# Fitting a helical minibinder to a Verrucomicrobiales J domain-containing protein

This site mixes exposed aromatic and aliphatic side chains with amides and charges of both signs, spread across helices and a neighboring loop. A binder has to cover the greasy parts without stranding polar groups that would otherwise be solvated. The target is a J domain-containing protein from Verrucomicrobiales, possibly one domain of it.

Target sequence: MANGQDYFSVLGLERRVDLDLGNLQQSYDRRCREVHPDNGGAREDFEVVREAFFTLQSPARRLRHWLETSGIEGTNRGSVPALVADRFEEINSLLQDSETVAQRHRNAQSALVRSMAEAEGLTLQGRLADVREEVAEAAGKLVSRFGNFDRLGPARVAEEAGETVRALTFLEKWEEQLRTAWARAGCW

Starting 63-residue binder: MDEFIEDFFKLFNKFEKEMLKNPEKYDAEIIDEAFDLQYEVITDGTEPPFIDLEELFEKFLER

Co-folded model of the target and the binder:
Amino acid sequence: MANGQDYFSVLGLERRVDLDLGNLQQSYDRRCREVHPDNGGAREDFEVVREAFFTLQSPARRLRHWLETSGIEGTNRGSVPALVADRFEEINSLLQDSETVAQRHRNAQSALVRSMAEAEGLTLQGRLADVREEVAEAAGKLVSRFGNFDRLGPARVAEEAGETVRALTFLEKWEEQLRTAWARAGCW
Amino acid sequence: MDEFIEDFFKLFNKFEKEMLKNPEKYDAEIIDEAFDLQYEVITDGTEPPFIDLEELFEKFLER
């Protein structure tokens, strides 16, 4: 069920999905000061401001919220766009390879085996960086649609925006997973 | 522990192949749940809560 709160209103922002993150940060900082318990604000108001910020900061969650507050729900259901589906095997293989190499490093019984795992880790970092760039590029293309979504309105774009929510959800999670794997490989 | 992760990867890869072959059978919500579980397995560093691997993938494979 969609909650009844409009996070754009909570932060004093226009209801636009094509959002400048600098403006979001400025609005968040202002609202935090206005509702801070030291200034007489209720704790619940402060928590709502924080939730609004973290929700609107994520393109996927922002777009989903934008649709839900217009009465368009269930956007996490439905088919996965080909843009994302075509990458499942590569992402899965890379994340699994990363864990496999990390295990070899942790379990190494000799300096030679450990050194070989470290070399594999460097190769993995290159692969991870390349795929992170691809994920970021794919996400950027989807976010570039946000201006058009604002121009046409949620009712007109419901189907395309819903597909975009589903795709961005995967891309954002993959970026976090790939970044974590990249950092791990660099710490050996 | 390592054997659990290896077994999990084998099952996840089977799910992935079925999903890619029959994309209309699996919607984004189900796939999202599967990837969340894999992320938890990869990043936790310990065994996840008691999970019956066969029960888990019956949900995903509908067997």

All structures and outcomes here come from computation, and none has been checked at the bench. Each candidate is built on and compared with the incumbent, the best design so far.

## E29K

E29K is predicted to diminish binding. Glu29, in binder helix 2, makes a backbone-to-backbone hydrogen bond with the target's Asn76. Lysine could make that bond too, yet the candidate has no reliable placement. A positive charge near the target's Arg77 may be unwelcome.

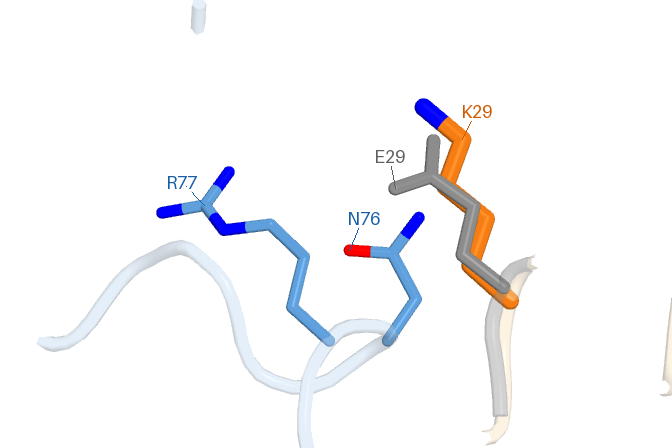
E29K overlaid on the earlier pose near target Asn76 and Arg77, with the old side chain gray, the new one orange and target residues blue. Dashes in these pictures mark polar contacts in a single prediction; the discussion ignores those that don't recur across predictions.

## F12P

The prediction for F12P is diminished binding, with no well-defined complex. Phe12 in binder helix 1 rests against the target's Asn92. Proline removes both the aromatic surface and a backbone NH, so lost packing and a distorted helix are both plausible causes.

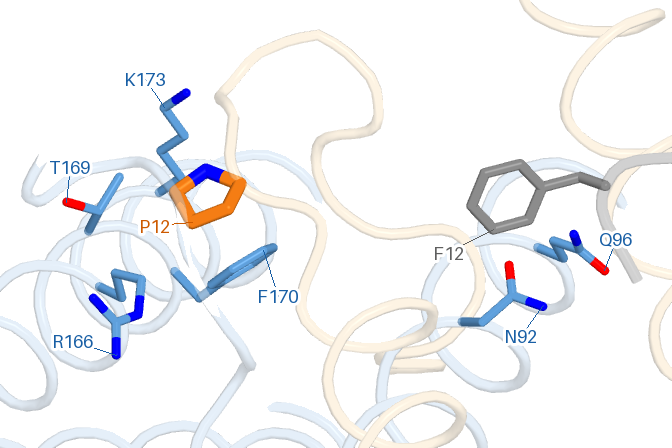
F12P overlaid on the earlier pose, with target Asn92, Gln96 and Phe170.

## D27S and E29M

Together, D27S and E29M are predicted to diminish binding. The binder's loop residue Asp27 lies against target Gly78, while Glu29 bonds to Asn76. With both acids gone, the docking becomes uncertain. Negative charge may suit this region, but the mutations cannot be judged separately.

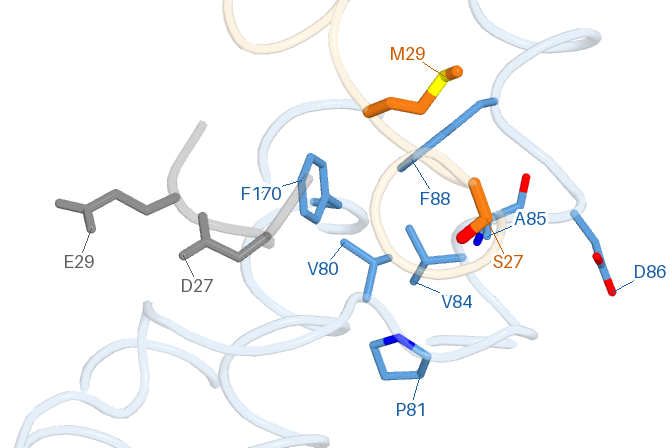
D27S and E29M overlaid on the earlier pose, with target Val80, Phe88 and Phe170.

## T43N

T43N is predicted to boost binding and becomes the incumbent. Thr43 in binder helix 2 has no consistent target contact, whereas asparagine just grazes the target's Thr180 and Arg184. An amide suits such a polar edge, though these faint contacts hardly explain the gain.

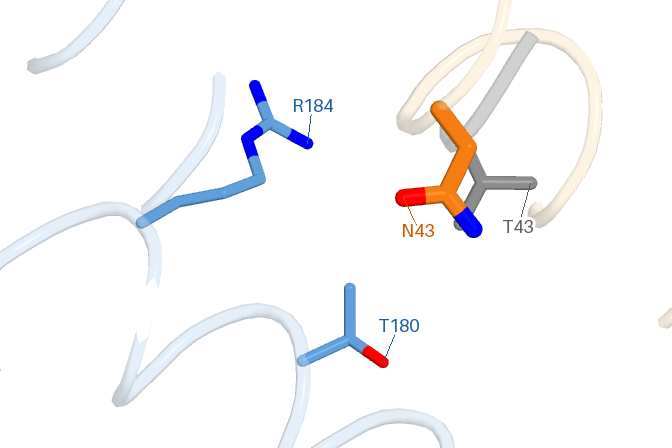
T43N beside target Thr180 and Arg184.

## A28V

With A28V, predicted binding diminishes sharply and no dependable pose emerges. Ala28, early in binder helix 2, sits against the target's Arg166 and Phe170 while its backbone hydrogen-bonds to that of Gly78. Such a close approach probably leaves no room for valine's branch.

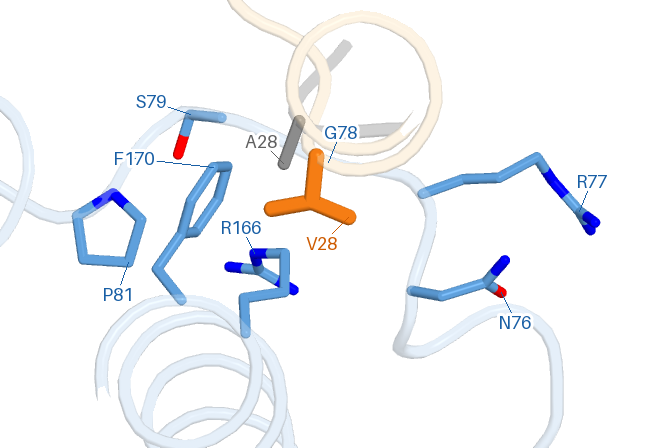
A28V overlaid on the earlier pose, with target Gly78, Arg166 and Phe170.

## I42Y

I42Y is predicted to diminish binding greatly. Ile42 in binder helix 2 contacts the target's Leu95, and its backbone bonds to Arg184. The tyrosine candidate cannot be placed with confidence, perhaps because a long, polar-tipped ring fits poorly where a compact hydrocarbon sits.

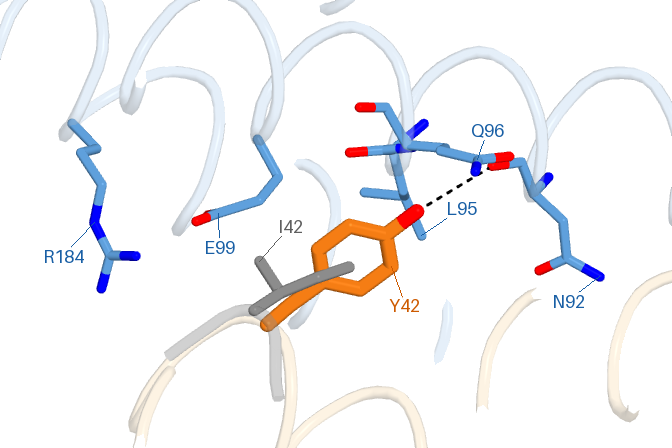
I42Y with target Leu95, Glu99 and Arg184.

## L20F

Predicted binding is greatly diminished by L20F. Leu20 in binder helix 1 lies against the target's Ala85 and Glu89, and the candidate finds no convincing arrangement. Phenylalanine keeps the hydrophobicity, so its bulk or rigid shape is the likelier problem.

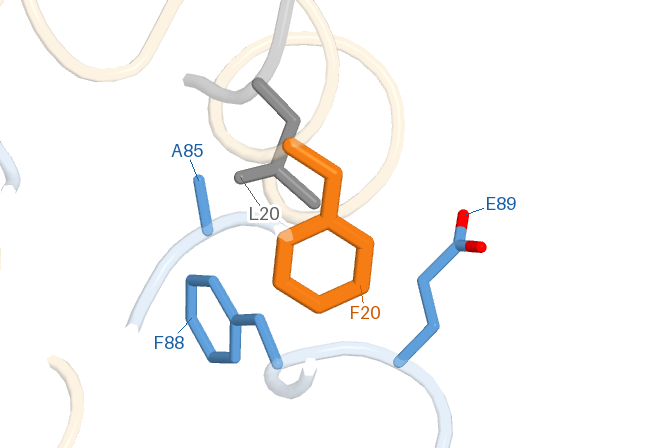
L20F overlaid on the earlier pose, with target Ala85, Phe88 and Glu89.

## Y39K

Y39K is predicted to diminish binding. Tyr39 in binder helix 2 contacts the target's Gln177 and hydrogen-bonds to Thr180. Lysine instead forms a salt bridge with Glu176, and the binder shifts. Binder Glu16 gains a hydrogen bond to target Trp174, but Phe12 and Asn13 lose their hold on target Asn92. The new contacts apparently do not repay those losses.

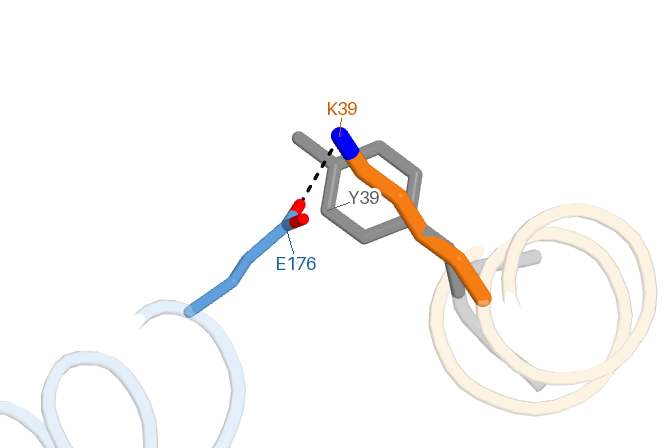
Y39K with target Glu176, the old binder overlaid on the new pose.

## D32E

A boost in binding is predicted for D32E, which is carried forward. Asp32 in binder helix 2 touches the target's Phe170 and forms a salt bridge with Lys173. Glutamate keeps both and adds packing against Lys173 and Thr169, while binder Glu29 settles against target Asn76. The extra methylene probably supplies nonpolar contact without sacrificing the charge pair.

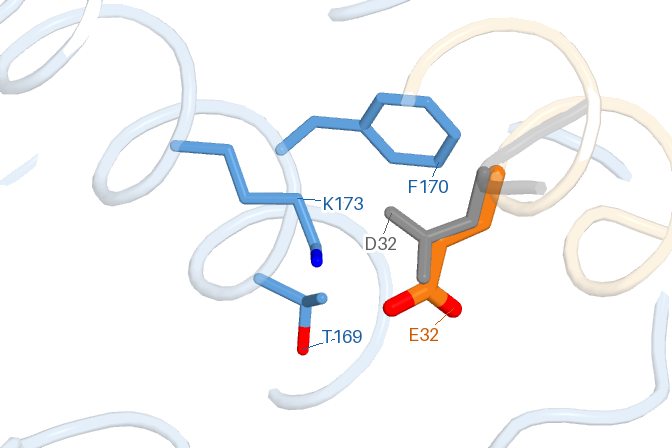
D32E with target Thr169, Phe170 and Lys173.

## F9A

F9A is predicted to diminish binding severely, leaving the pose unresolved. Phe9 in binder helix 1 lies across the target's Gln96 and Glu99. Even polar side chains have methylene stems that a ring can cover, and alanine is presumably too short to do that.

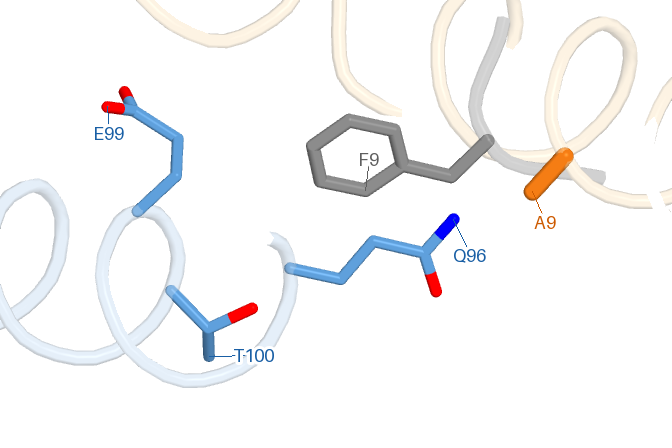
F9A with target Gln96, Glu99 and Thr100.

## M1S and E6K

M1S with E6K is predicted to boost binding greatly, and both enter the incumbent. Neither Met1 at the binder's N-terminus nor Glu6 in helix 1 holds a steady target contact. Ser1 makes none either, and Lys6 only brushes the target's Gln103.

The larger changes are next door. Binder Asp2 gains a salt bridge with target Arg106, despite approaching the like-charged Glu99, and binder Ile5 now touches Glu99. Meanwhile, binder Glu32 loses target Thr169. Serine might cap the helix and lysine might ease repulsion near Glu99, but neither mutation can be credited alone.

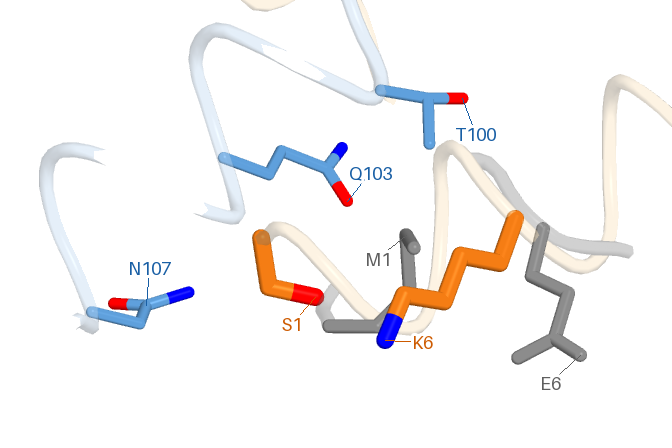
M1S and E6K with target Thr100, Gln103 and Asn107.

## L20M and D36N

L20M plus D36N leaves predicted binding essentially unchanged, so the incumbent stays. Binder Leu20 now contacts the target's Phe88, and methionine reaches Glu89 as well. In helix 2, Asp36 gives up its salt bridge to target Lys173, with asparagine only skimming Lys173 and Gln177. Binder Asp27 gains a hydrogen bond to target Gly78, while Pro23 leaves target Ala85. The mutations may each be tolerated, or they may cancel.

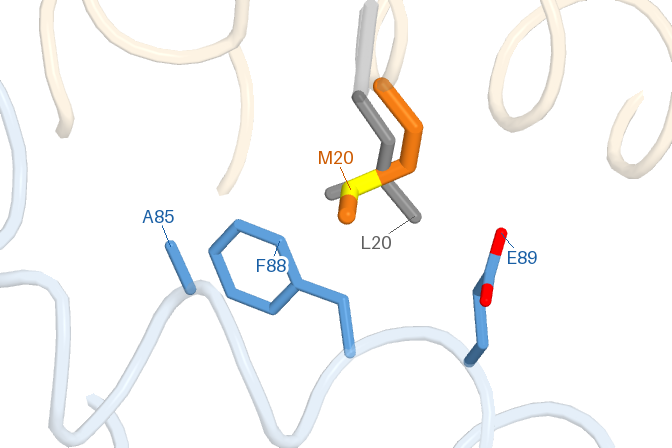
L20M with target Ala85, Phe88 and Glu89.

## L20F

On the present incumbent, L20F is predicted to diminish binding, though less steeply than before. Like leucine, the ring touches the target's Phe88, but binder Pro23 loses contact with target Ala85. A rigid ring may prop this end of the interface open where a flexible aliphatic chain can adjust.

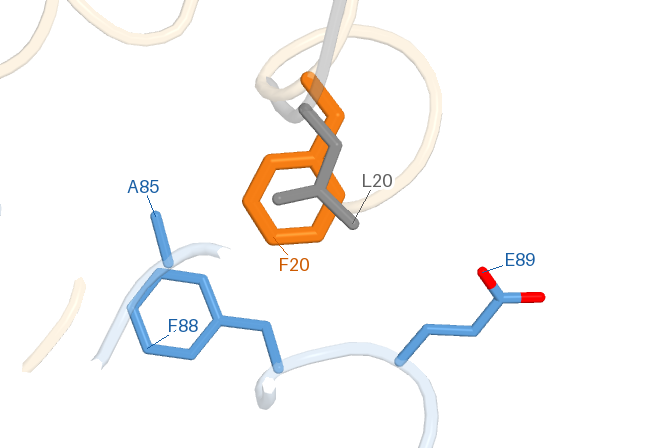
L20F with target Ala85, Phe88 and Glu89.

## E29D

E29D makes no appreciable difference to predicted binding and is not kept. Aspartate retains the backbone bond and packing with the target's Asn76 but drops the additional hydrogen bond made by glutamate. Alongside E29K, this suggests that charge matters more than length here.

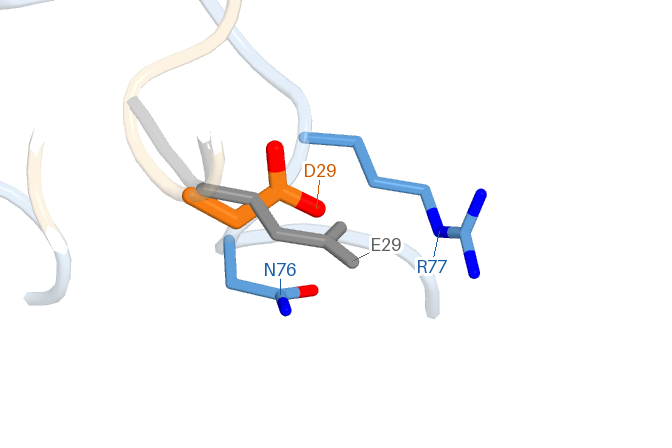
E29D with target Asn76 and Arg77.

## Y39N

Y39N is predicted to boost binding and takes over as incumbent. Asparagine keeps tyrosine's contact with the target's Gln177. Nearby, binder Phe35 gains packing against target Leu95 and Gln177, and farther off Leu20 regains target Ala85. A short, neutral side chain may let helix 2 settle closer, without the pull toward target Glu176 seen with lysine.

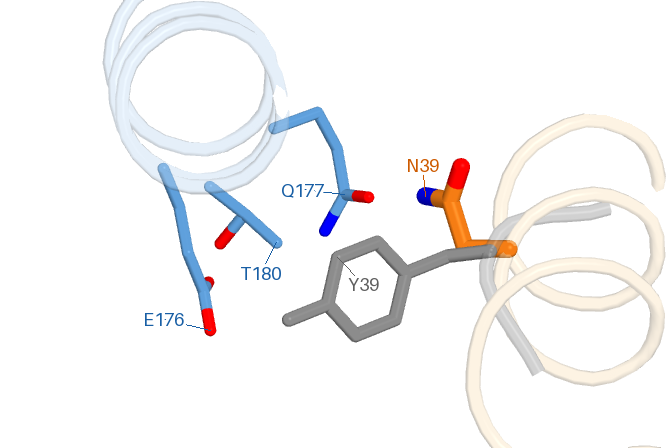
Y39N with target Glu176, Gln177 and Thr180.

## A28V

A28V is again predicted to diminish binding greatly. Binder Ala28 nestles against the target's Val80 and Arg166. Valine instead touches Asn76, Arg166 and Thr169, and its backbone bond moves from Gly78 to Asn76. The binder is displaced, and although Phe9 finds new contacts, distant Asp2 loses its salt bridge to target Arg106. This supports the idea that the spot is too tight for valine.

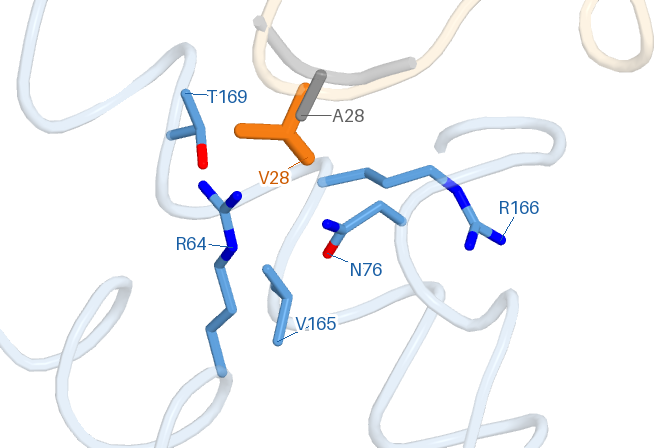
A28V with target Asn76, Arg166 and Thr169, the old binder overlaid on the new pose.

## E16Q

For E16Q, the prediction is greatly diminished binding. Glu16 in binder helix 1 lies against the target's Phe88, Glu89 and Asn92 and hydrogen-bonds to Asn92. Glutamine removes the apparent repulsion with Glu89 and keeps the hydrogen bond, but packs only against Phe88. The pose moves, and binder Asp2 trades target Arg106 for Arg104. The contacts do not fully explain the size of the loss, but a like-charge pair is evidently not always worth removing.

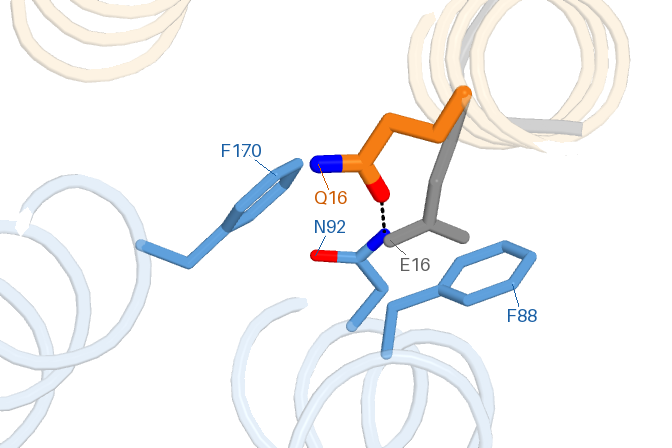
E16Q with target Phe88, Asn92 and Phe170, the old binder overlaid on the new pose.

## The resulting design

The best design carries M1S, E6K, D32E, Y39N and T43N. It is predicted to bind far better than the start, with a confidently modelled interface.

Final sequence: SDEFIKDFFKLFNKFEKEMLKNPEKYDAEIIEEAFDLQNEVINDGTEPPFIDLEELFEKFLER

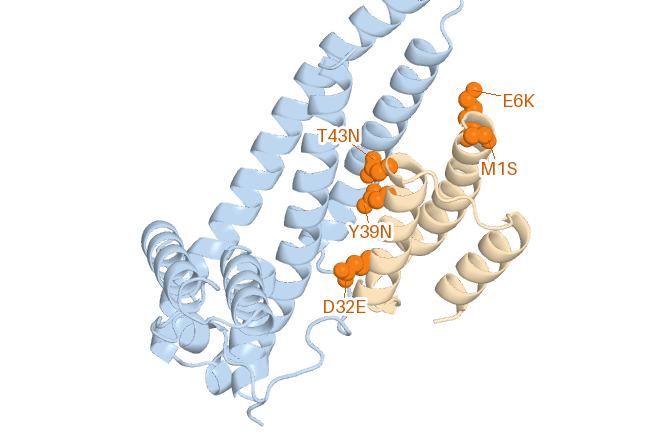
The final complex, with the target pale blue, the binder pale orange and the changed side chains as orange spheres.

## What this target wants

On binder helix 1, the predictions favor Phe9 over the target's Gln96 and Glu99, Phe12 against Phe88 and Asn92, and glutamate at 16. Position 20 suits a flexible aliphatic chain. Ser1 and Lys6 are favored as a pair, with Asp2 reaching target Arg106.

On helix 2, they favor a small alanine at 28 against the target loop, an acid at 29, glutamate at 32 for target Lys173, isoleucine at 42, and asparagines at 39 and 43 near target Gln177. Binder Ile31 and Phe35 cover the target's aromatics, while Asn13 and Gln38 hydrogen-bond to target Asn92 and Gln96, although none of these binder positions is mutated here.

The predictions argue against added bulk at binder positions 20, 28 and 42, lysine at 29 or 39, proline at 12, alanine at 9, and glutamine at 16.